# Designing a minibinder against a nuclear transport factor 2 family protein

The target was a nuclear transport factor 2 family protein from a Gammaproteobacteria bacterium.

Target sequence: MDMNELEDRYAIRELVEGWSDGANHRDWAALEALFTDDAVWDVGAPLSFQAQGARPIVALLREKMEVAEFVVQTPHAPRIWLDGNSARARTTIHEICRFRDGAGLEMRGTYYDELVRLASGWRFRRRVFRVTCFNAVAPAGQAFSEGQQLWPER

Starting binder: MTEALRQFERFVRVLVFLMDDEEDKKFSLSFLRAKLAAGDKDITFPDAQRDFMDALLEHQRERERERERERE

Predicted structure:
């Protein structure tokens, strides 16, 4: 593996991790920066929704997270296939959340990503999510998110 | 209402909240309403979940078939 390929693989891992980190910490600007202008976010059955464009994608995510007390999405390390200025990545995701009304969810699934290298860096062109399992189980106990953030995003 | 049906209601309502398609939401809430009205005290959450998911996926497939016919 030459240094250019290593840099590409690293940049793509940063993007994949950046989605989960941005969602977990509600960093909407950071999330917008992950996508091309014409990107598609496609979430399959049973949820079956999609959005097109970086800003519409983040707006939809933000809307769906508005009622969440907390969300913790954990990505596994992606498997990456490079092809010049294009790439595909496959990432297993685990997510838990609790809604403010006390309901919650636990979900496992897979992102199938198409990425492109632009002058400004690598970006998601398409993120397709497929659910493996979904359970409406609320995490019990005390949430400790208030006042614990050390590096607040701007 | 049994704990199993209570769990099933929570499952359906979370799923409906996450959906965007209004016909899928209507289908899901209608299914929930019927299941709660039946009040089967012996049903388990996994069985209710399986019944619902089978019905929802078939509903989604039928709607896709209808959209295909309308394009012709």
């Amino acid at each position: 593996m030459d240094m250019n390929e290593l840099e590409d693989r690293y940049a793509i891992r940063e993007l994949v991790e950046g989605w989960s980190d941005g969602a977990n910490h509600r960093d909407w600007a950071a999330l917008e920066a992950l996508f091309t202008d014409d990107a598609v976010w496609d979430v399959g059955a049973p949820l079956s929704f999609q959005a097109q464009g970086a800003r519409p994608i983040v707006a939809l995510l933000r809307e769906k997270m508005e009622v969440a007390e907390f969300v913790v999405q954990t990505p596994h390390a992606p498997r990456i296939w490079l092809d010049g200025n294009s790439a595909r990545a496959r990432t297993t995701i685990h997510e838990i959340c609790r809604f403010r009304d006390g309901a919650g969810l636990e979900m496992r699934g897979t992102y199938y990503d198409e990425l492109v290298r632009l002058a400004s860096g690598w970006r998601f062109r398409r993120r397709v999510f497929r659910v493996t399992c979904f359970n409406a189980v609320a995490p019990a106990g005390q949430a400790f998110s208030e006042g614990q953030q050390l590096w607040p995003e701007r | 209402m049994t704990e199993a049906l209570r769990q099933f209601e929570r499952f359906v309502r979370v799923l409906v909240f996450l959906m965007d398609d209004e016909e899928d939401k209507k289908f899901s809430l209608s299914f929930l309403r019927a299941k709660l009205a039946a009040g089967d005290k012996d049903i388990t959450f996994p069985d209710a979940q399986r019944d619902f998911m089978d019905a929802l996926l078939e509903h989604q497939r039928e709607r896709e078939r209808e959209r295909e016919r309308e394009r012709e």

All structures and outcomes below are computed predictions, and none was measured at the bench.

## F17W

Against the target, the F17W design was predicted to perform on par with the template (the best design so far, here the starting binder). Binder F17, in helix 1, rested against target V67, and tryptophan did the same. Binder F11 also reached target N135, but the larger ring brought no evident benefit and was not kept.

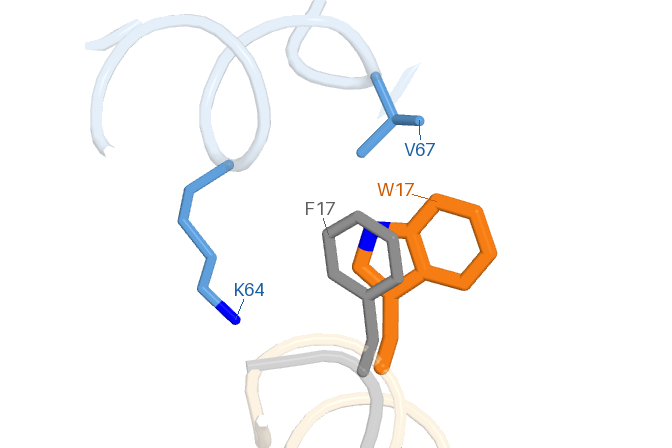
F17W is shown near target K64 and V67, with the old side chain in gray, the new one in orange and target residues in blue. Here and below, any dashes link polar atoms that lie close in one sampled model; the discussion ignores those that don't recur across predictions.

## R6E

The R6E mutant was expected to bind just as the template did. Neither arginine nor glutamate at this helix 1 position stayed in touch with the target, which probably explains why reversing the charge mattered so little. The template was unchanged.

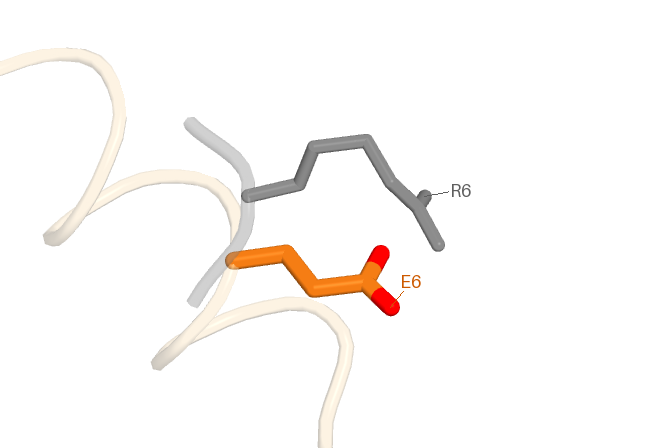
R6E is shown with no target residue close enough to draw.

## R10Y and L18T

With R10Y and L18T in helix 1, the binder was predicted to bind less readily, and both were dropped. Binder R10 had no lasting target contact, whereas L18 lay against target L47 and hydrogen-bonded through its backbone to target K64. The mutant could not be placed reliably. A small, polar threonine may suit that greasy spot poorly, though the two mutations were not separated.

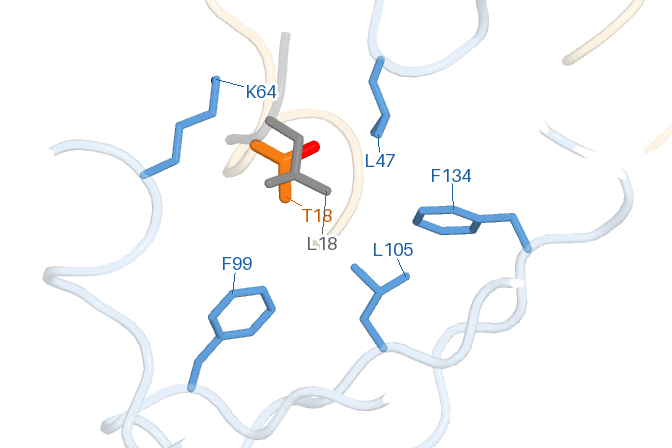
L18T is shown among target L47, K64, F99, L105 and F134.

## F17L, L18P and F45Y

The design combining F17L, L18P and F45Y performed worse than the template in the prediction and was discarded. Binder F17 and L18 had met target V67 and L47, while binder F45, in helix 3, made no regular contact. No dependable binding mode emerged. Proline lacks a backbone NH and tends to disrupt helices, making L18P a plausible but unproven culprit.

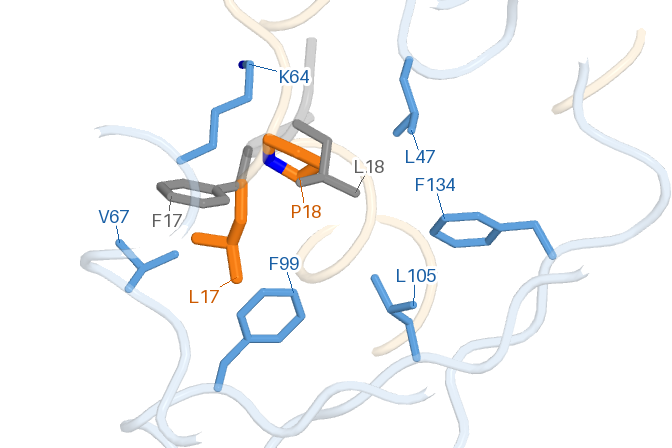
L18P and F17L are shown with target L47, K64, V67, F99, L105 and F134.

## F11L and Q60R

The F11L/Q60R mutant was expected to bind less avidly than the template, so it was set aside. Binder F11, in helix 1, had covered target F134 and A136, and binder Q60, in helix 3, had hydrogen-bonded to the backbone of target P46. Two separate parts of the interface changed at once, and the modelled complex was too uncertain to show which mattered.

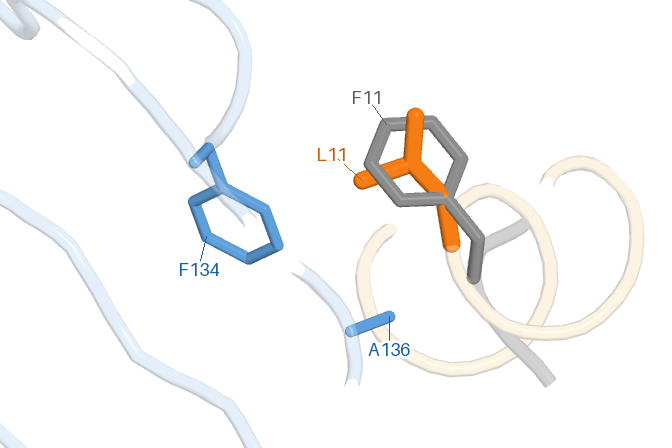
F11L is shown beside target F134 and A136.

## L15Q and L56V

Carrying L15Q and L56V, the binder was predicted to engage the target less readily, and neither mutation was kept. Binder L15, in helix 1, had only grazed target L47 and F134, as L56, in helix 3, had grazed target P46. The mutant's placement was unclear. Making one leucine polar and shortening the other may have weakened hydrophobic packing, either against the target or within the binder.

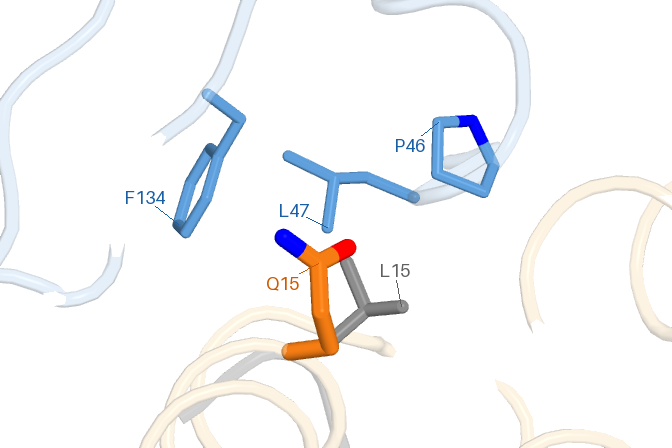
L15Q is shown near target P46, L47 and F134.

## F17M

Against the target, the F17M design was predicted to outperform the template, and it took over that role. Methionine kept the contact with target V67 and also reached target F99. Nearby, binder V14 gained a contact with target A136, and binder L18 with target F99. A flexible, unbranched side chain may have let helix 1 settle into this hydrophobic surface better than the rigid rings of phenylalanine or tryptophan did.

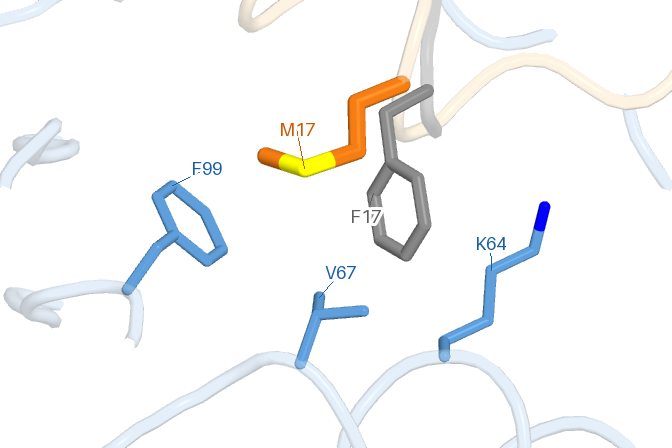
F17M is shown alongside target K64, V67 and F99.

## F11I, L18F and Q60F

The F11I/L18F/Q60F mutant was expected to bind less avidly than the new template and was rejected. Binder F11 had met target F134 and A136, L18 had nestled against target L47 and F99, and Q60 had bonded to the target P46 backbone. The new contacts could not be read with confidence. A phenylalanine side chain cannot supply the hydrogen bond at position 60, and it may have crowded position 18, but no single cause stood out.

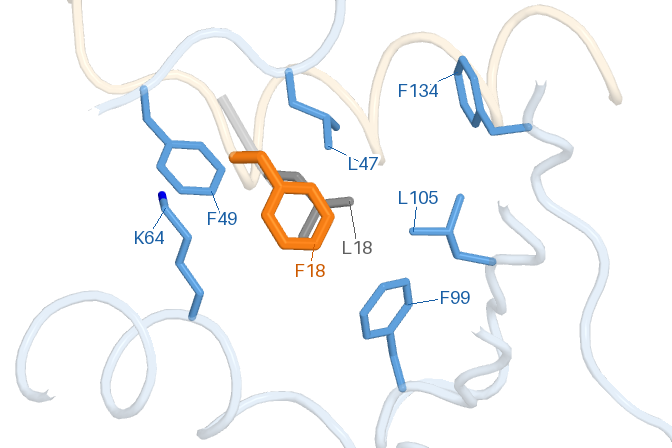
L18F is shown among target L47, F49, K64, F99, L105 and F134.

## L15F, M19V and Q60N

With L15F, M19V and Q60N, the binder was predicted to bind far less readily, so the template stayed. In that template, binder L15 sat against target P46, L47 and F134, and M19, in the loop after helix 1, brushed target P46, L47 and K64. No convincing complex was found for the mutant. The ring at 15 may have been too bulky, or asparagine too short to preserve binder Q60's bond to the target P46 backbone.

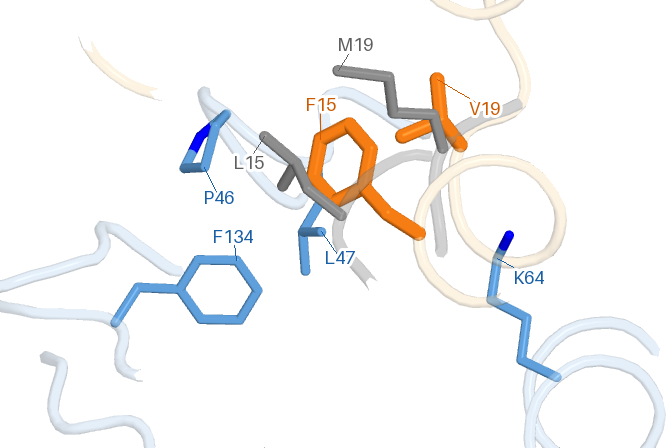
L15F and M19V are shown with target P46, L47, K64 and F134.

## M17F, D20S and A34S

The M17F/D20S/A34S design was predicted to perform worse than the template and was not retained. Binder D20, in the loop after helix 1, had touched target F49 and formed a salt bridge with target K64. Serine offered only a hydrogen bond to that lysine. Phenylalanine at binder position 17 still met target V67 and F99, and position 34, in helix 2, stayed off the interface. Losing the charge pair may have hurt, but undoing F17M could also account for the result.

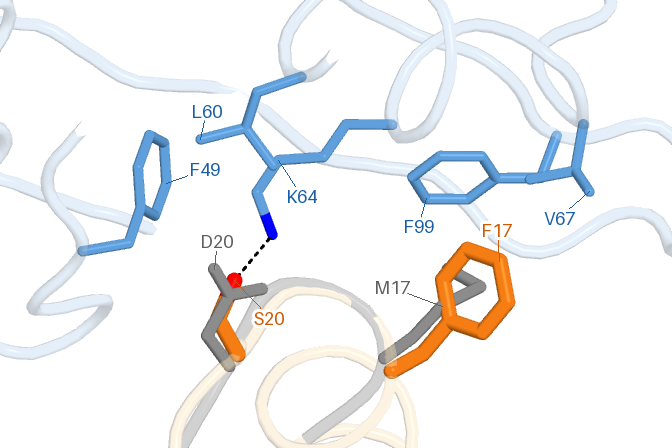
D20S and M17F are shown with target F49, L60, K64, V67 and F99.

## F8L and R10T

The F8L/R10T mutant was expected to bind more avidly than the template, and both helix 1 mutations were carried forward. Binder position 8 had no persistent target contact before or after, and position 10 only skimmed target A136 as either arginine or threonine. The contacts did not explain the gain.

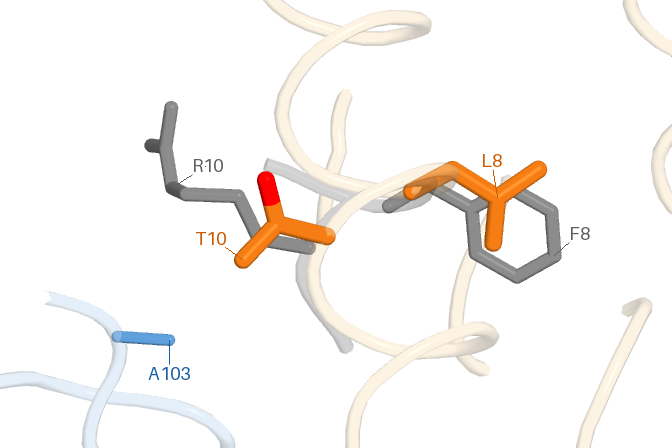
R10T and F8L are shown with target A103.

## F11Q, D51E and M53F

With F11Q, D51E and M53F, the binder was predicted to bind much more readily, and this design became the template. Binder F11 had made packing contacts with target F134, N135 and A136. Glutamine gave up F134 but stayed against the other two, hydrogen-bonding to N135 and to the A136 backbone. Its amide seemed well suited to the polar groups along this target strand.

In helix 3, binder F53 kept methionine's contact with target P46 and added target F134, while position 51 remained off the interface. Binder L15 also gained contact with target L47, and binder Q60 a hydrogen bond to target S48. This design alone could not divide the credit among the three mutations.

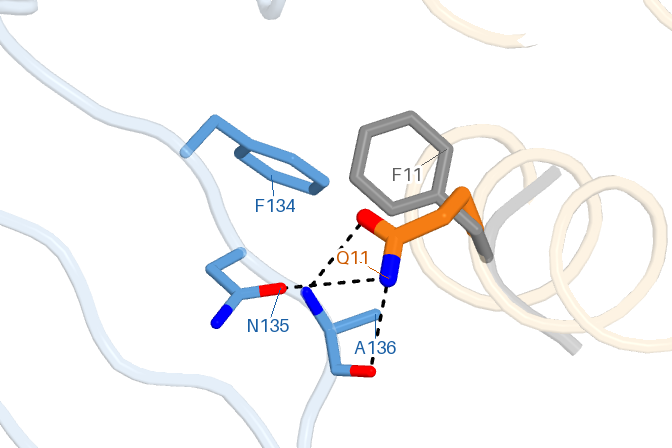
F11Q is shown next to target F134, N135 and A136.

## L56F

Against the target, the L56F design was predicted to perform far worse than the template and was discarded. Binder L56 had scarcely reached target P46, whereas phenylalanine pressed against target A45, P46 and S48. Elsewhere, however, binder Q11 lost its hydrogen bonds to target N135 and A136 and picked up target F134, while binder L15 lost target L47. The bulky ring probably shifted the binder, gaining local contact at the expense of more valuable interactions on helix 1.

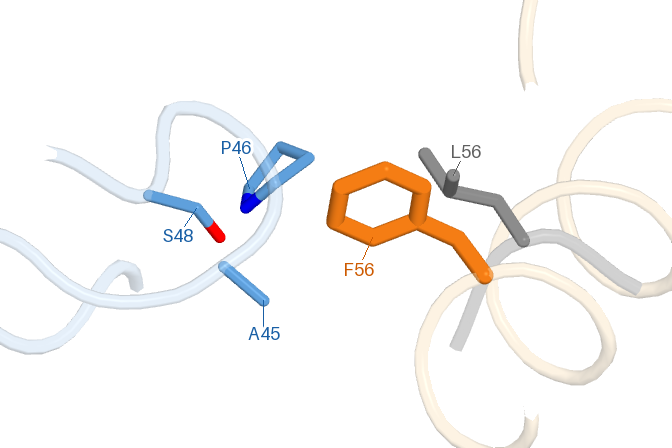
L56F is shown beside target A45, P46 and S48.

## M19Q and K41P

The M19Q/K41P mutant was expected to bind about as well as the template, which stayed in place. Binder M19 had hydrogen-bonded through its backbone to target K64, and glutamine instead bonded to the backbone of target P46. That exchange may have been roughly even. Binder position 41, also in a loop, had no sustained target contact as lysine or proline.

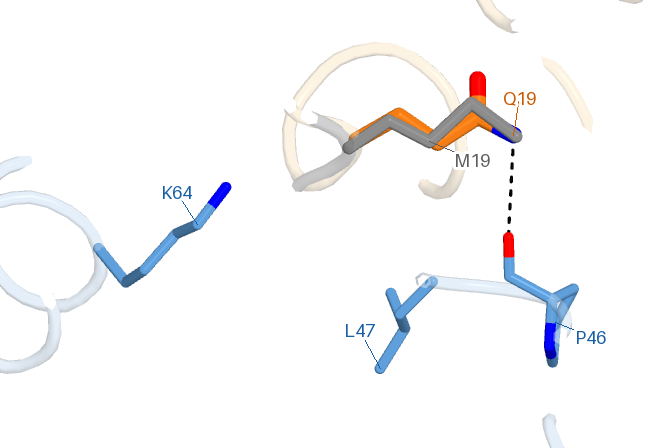
M19Q is shown near target P46, L47 and K64.

## Q60R

With Q60R alone, the binder was predicted to bind far less readily, so glutamine stayed. Binder Q60 had lain against target P46 and hydrogen-bonded to both its backbone and target S48. Arginine touched and bonded to S48 but lost P46. Glutamine's length and neutral amide apparently fitted this spot, consistent with the poor predictions for the earlier designs containing Q60R, Q60F or Q60N.

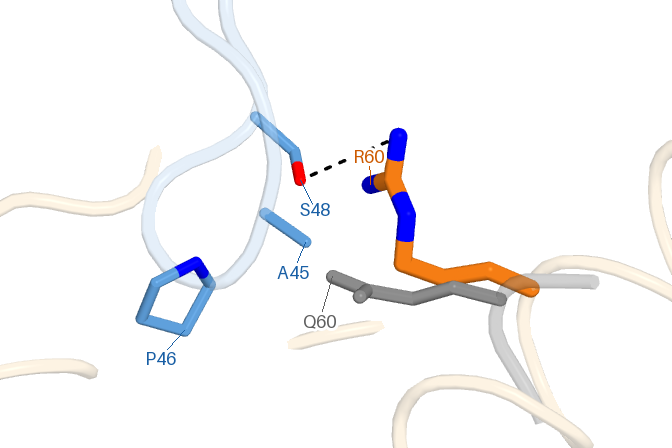
Q60R is shown with target A45, P46 and S48.

## L18V

The L18V design performed far worse than the template in the prediction and was dropped. Valine kept leucine's contacts with target L47 and F99, along with the backbone hydrogen bond to target K64. However, binder V14 lost target F99 and binder L15 lost target L47. Shorter, beta-branched and less helix-friendly, valine may have unsettled this whole stretch. Given the designs with threonine, proline and phenylalanine here, leucine's particular shape seemed to matter.

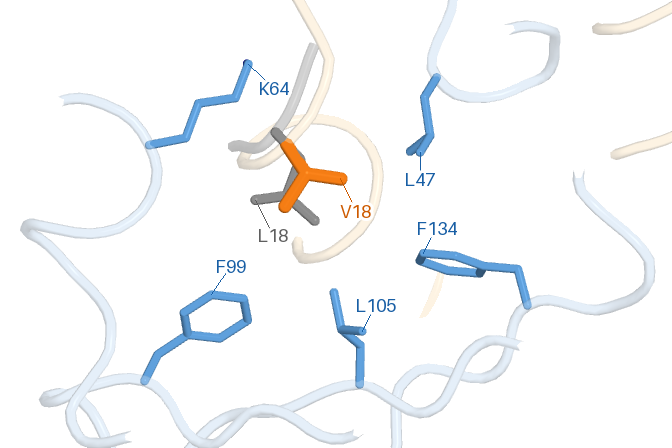
L18V is shown among target L47, K64, F99, L105 and F134.

## V14A, M17F and M19T

The V14A/M17F/M19T mutant was expected to bind much less avidly than the template and was rejected. Binder V14 had rested on target F99 and A136, M17 on target V67 and F99, and the M19 backbone had bonded to target K64. The mutant had no trustworthy docked position. Trimming valine while restoring a rigid ring may have spoiled the fit around target F99, although M19T could also have contributed.

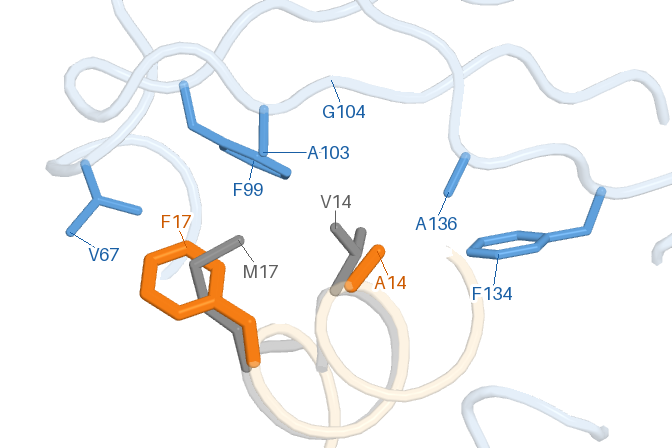
V14A and M17F are shown with target V67, F99, A103, G104, F134 and A136.

## Q11F

With Q11F, the binder was predicted to bind far less readily, and the template was kept. Phenylalanine contacted target F134, N135 and A136, and binder L18 also reached target F134, but glutamine's hydrogen bonds to N135 and the A136 backbone were gone. This single reversion showed that Q11 mattered in this template, most likely because those bonds were worth more than extra hydrophobic contact.

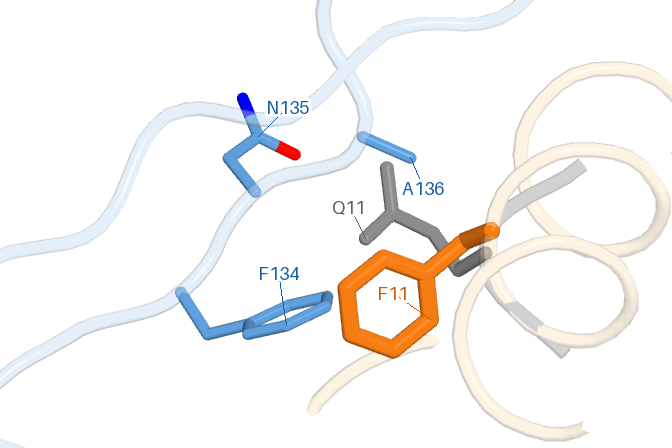
Q11F is shown beside target F134, N135 and A136.

## The best design

The best design carried F8L, R10T, F11Q, F17M, D51E and M53F. It was predicted to bind far better than the starting binder, with a confidently modelled interface.

Final binder: MTEALRQLETQVRVLVMLMDDEEDKKFSLSFLRAKLAAGDKDITFPDAQREFFDALLEHQRERERERERERE

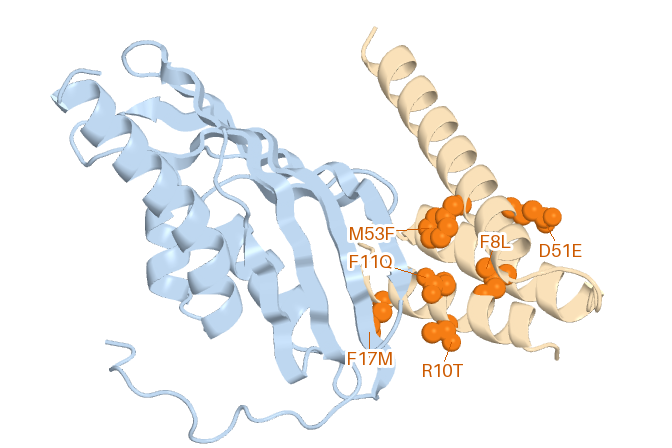
The whole final complex is shown with the target in pale blue, the binder in pale orange and the side chains that differ from the start as orange spheres.

## What this target wants from a binder

The predictions favored a hydrophobic face on helix 1, with binder V14, L15, M17 and L18 covering target P46, L47, V67, F99, F134 and A136. Single mutations supported flexible methionine at 17 and leucine at 18. Binder F53 added an aromatic contact with target P46 and F134, though its benefit was never isolated.

Around that patch, the predictions favored well-placed polar groups: glutamine at binder position 11 for target N135 and the A136 backbone, and glutamine at 60 for target S48 and the P46 backbone. Target K64 was met by the binder backbone at 18 and 19 and by acidic binder D20, whose value was not tested on its own.

The predictions argued against phenylalanine at binder positions 11 or 56, valine at 18 and arginine at 60. Added bulk and contact were poor trades when they came at the cost of the glutamine hydrogen bonds.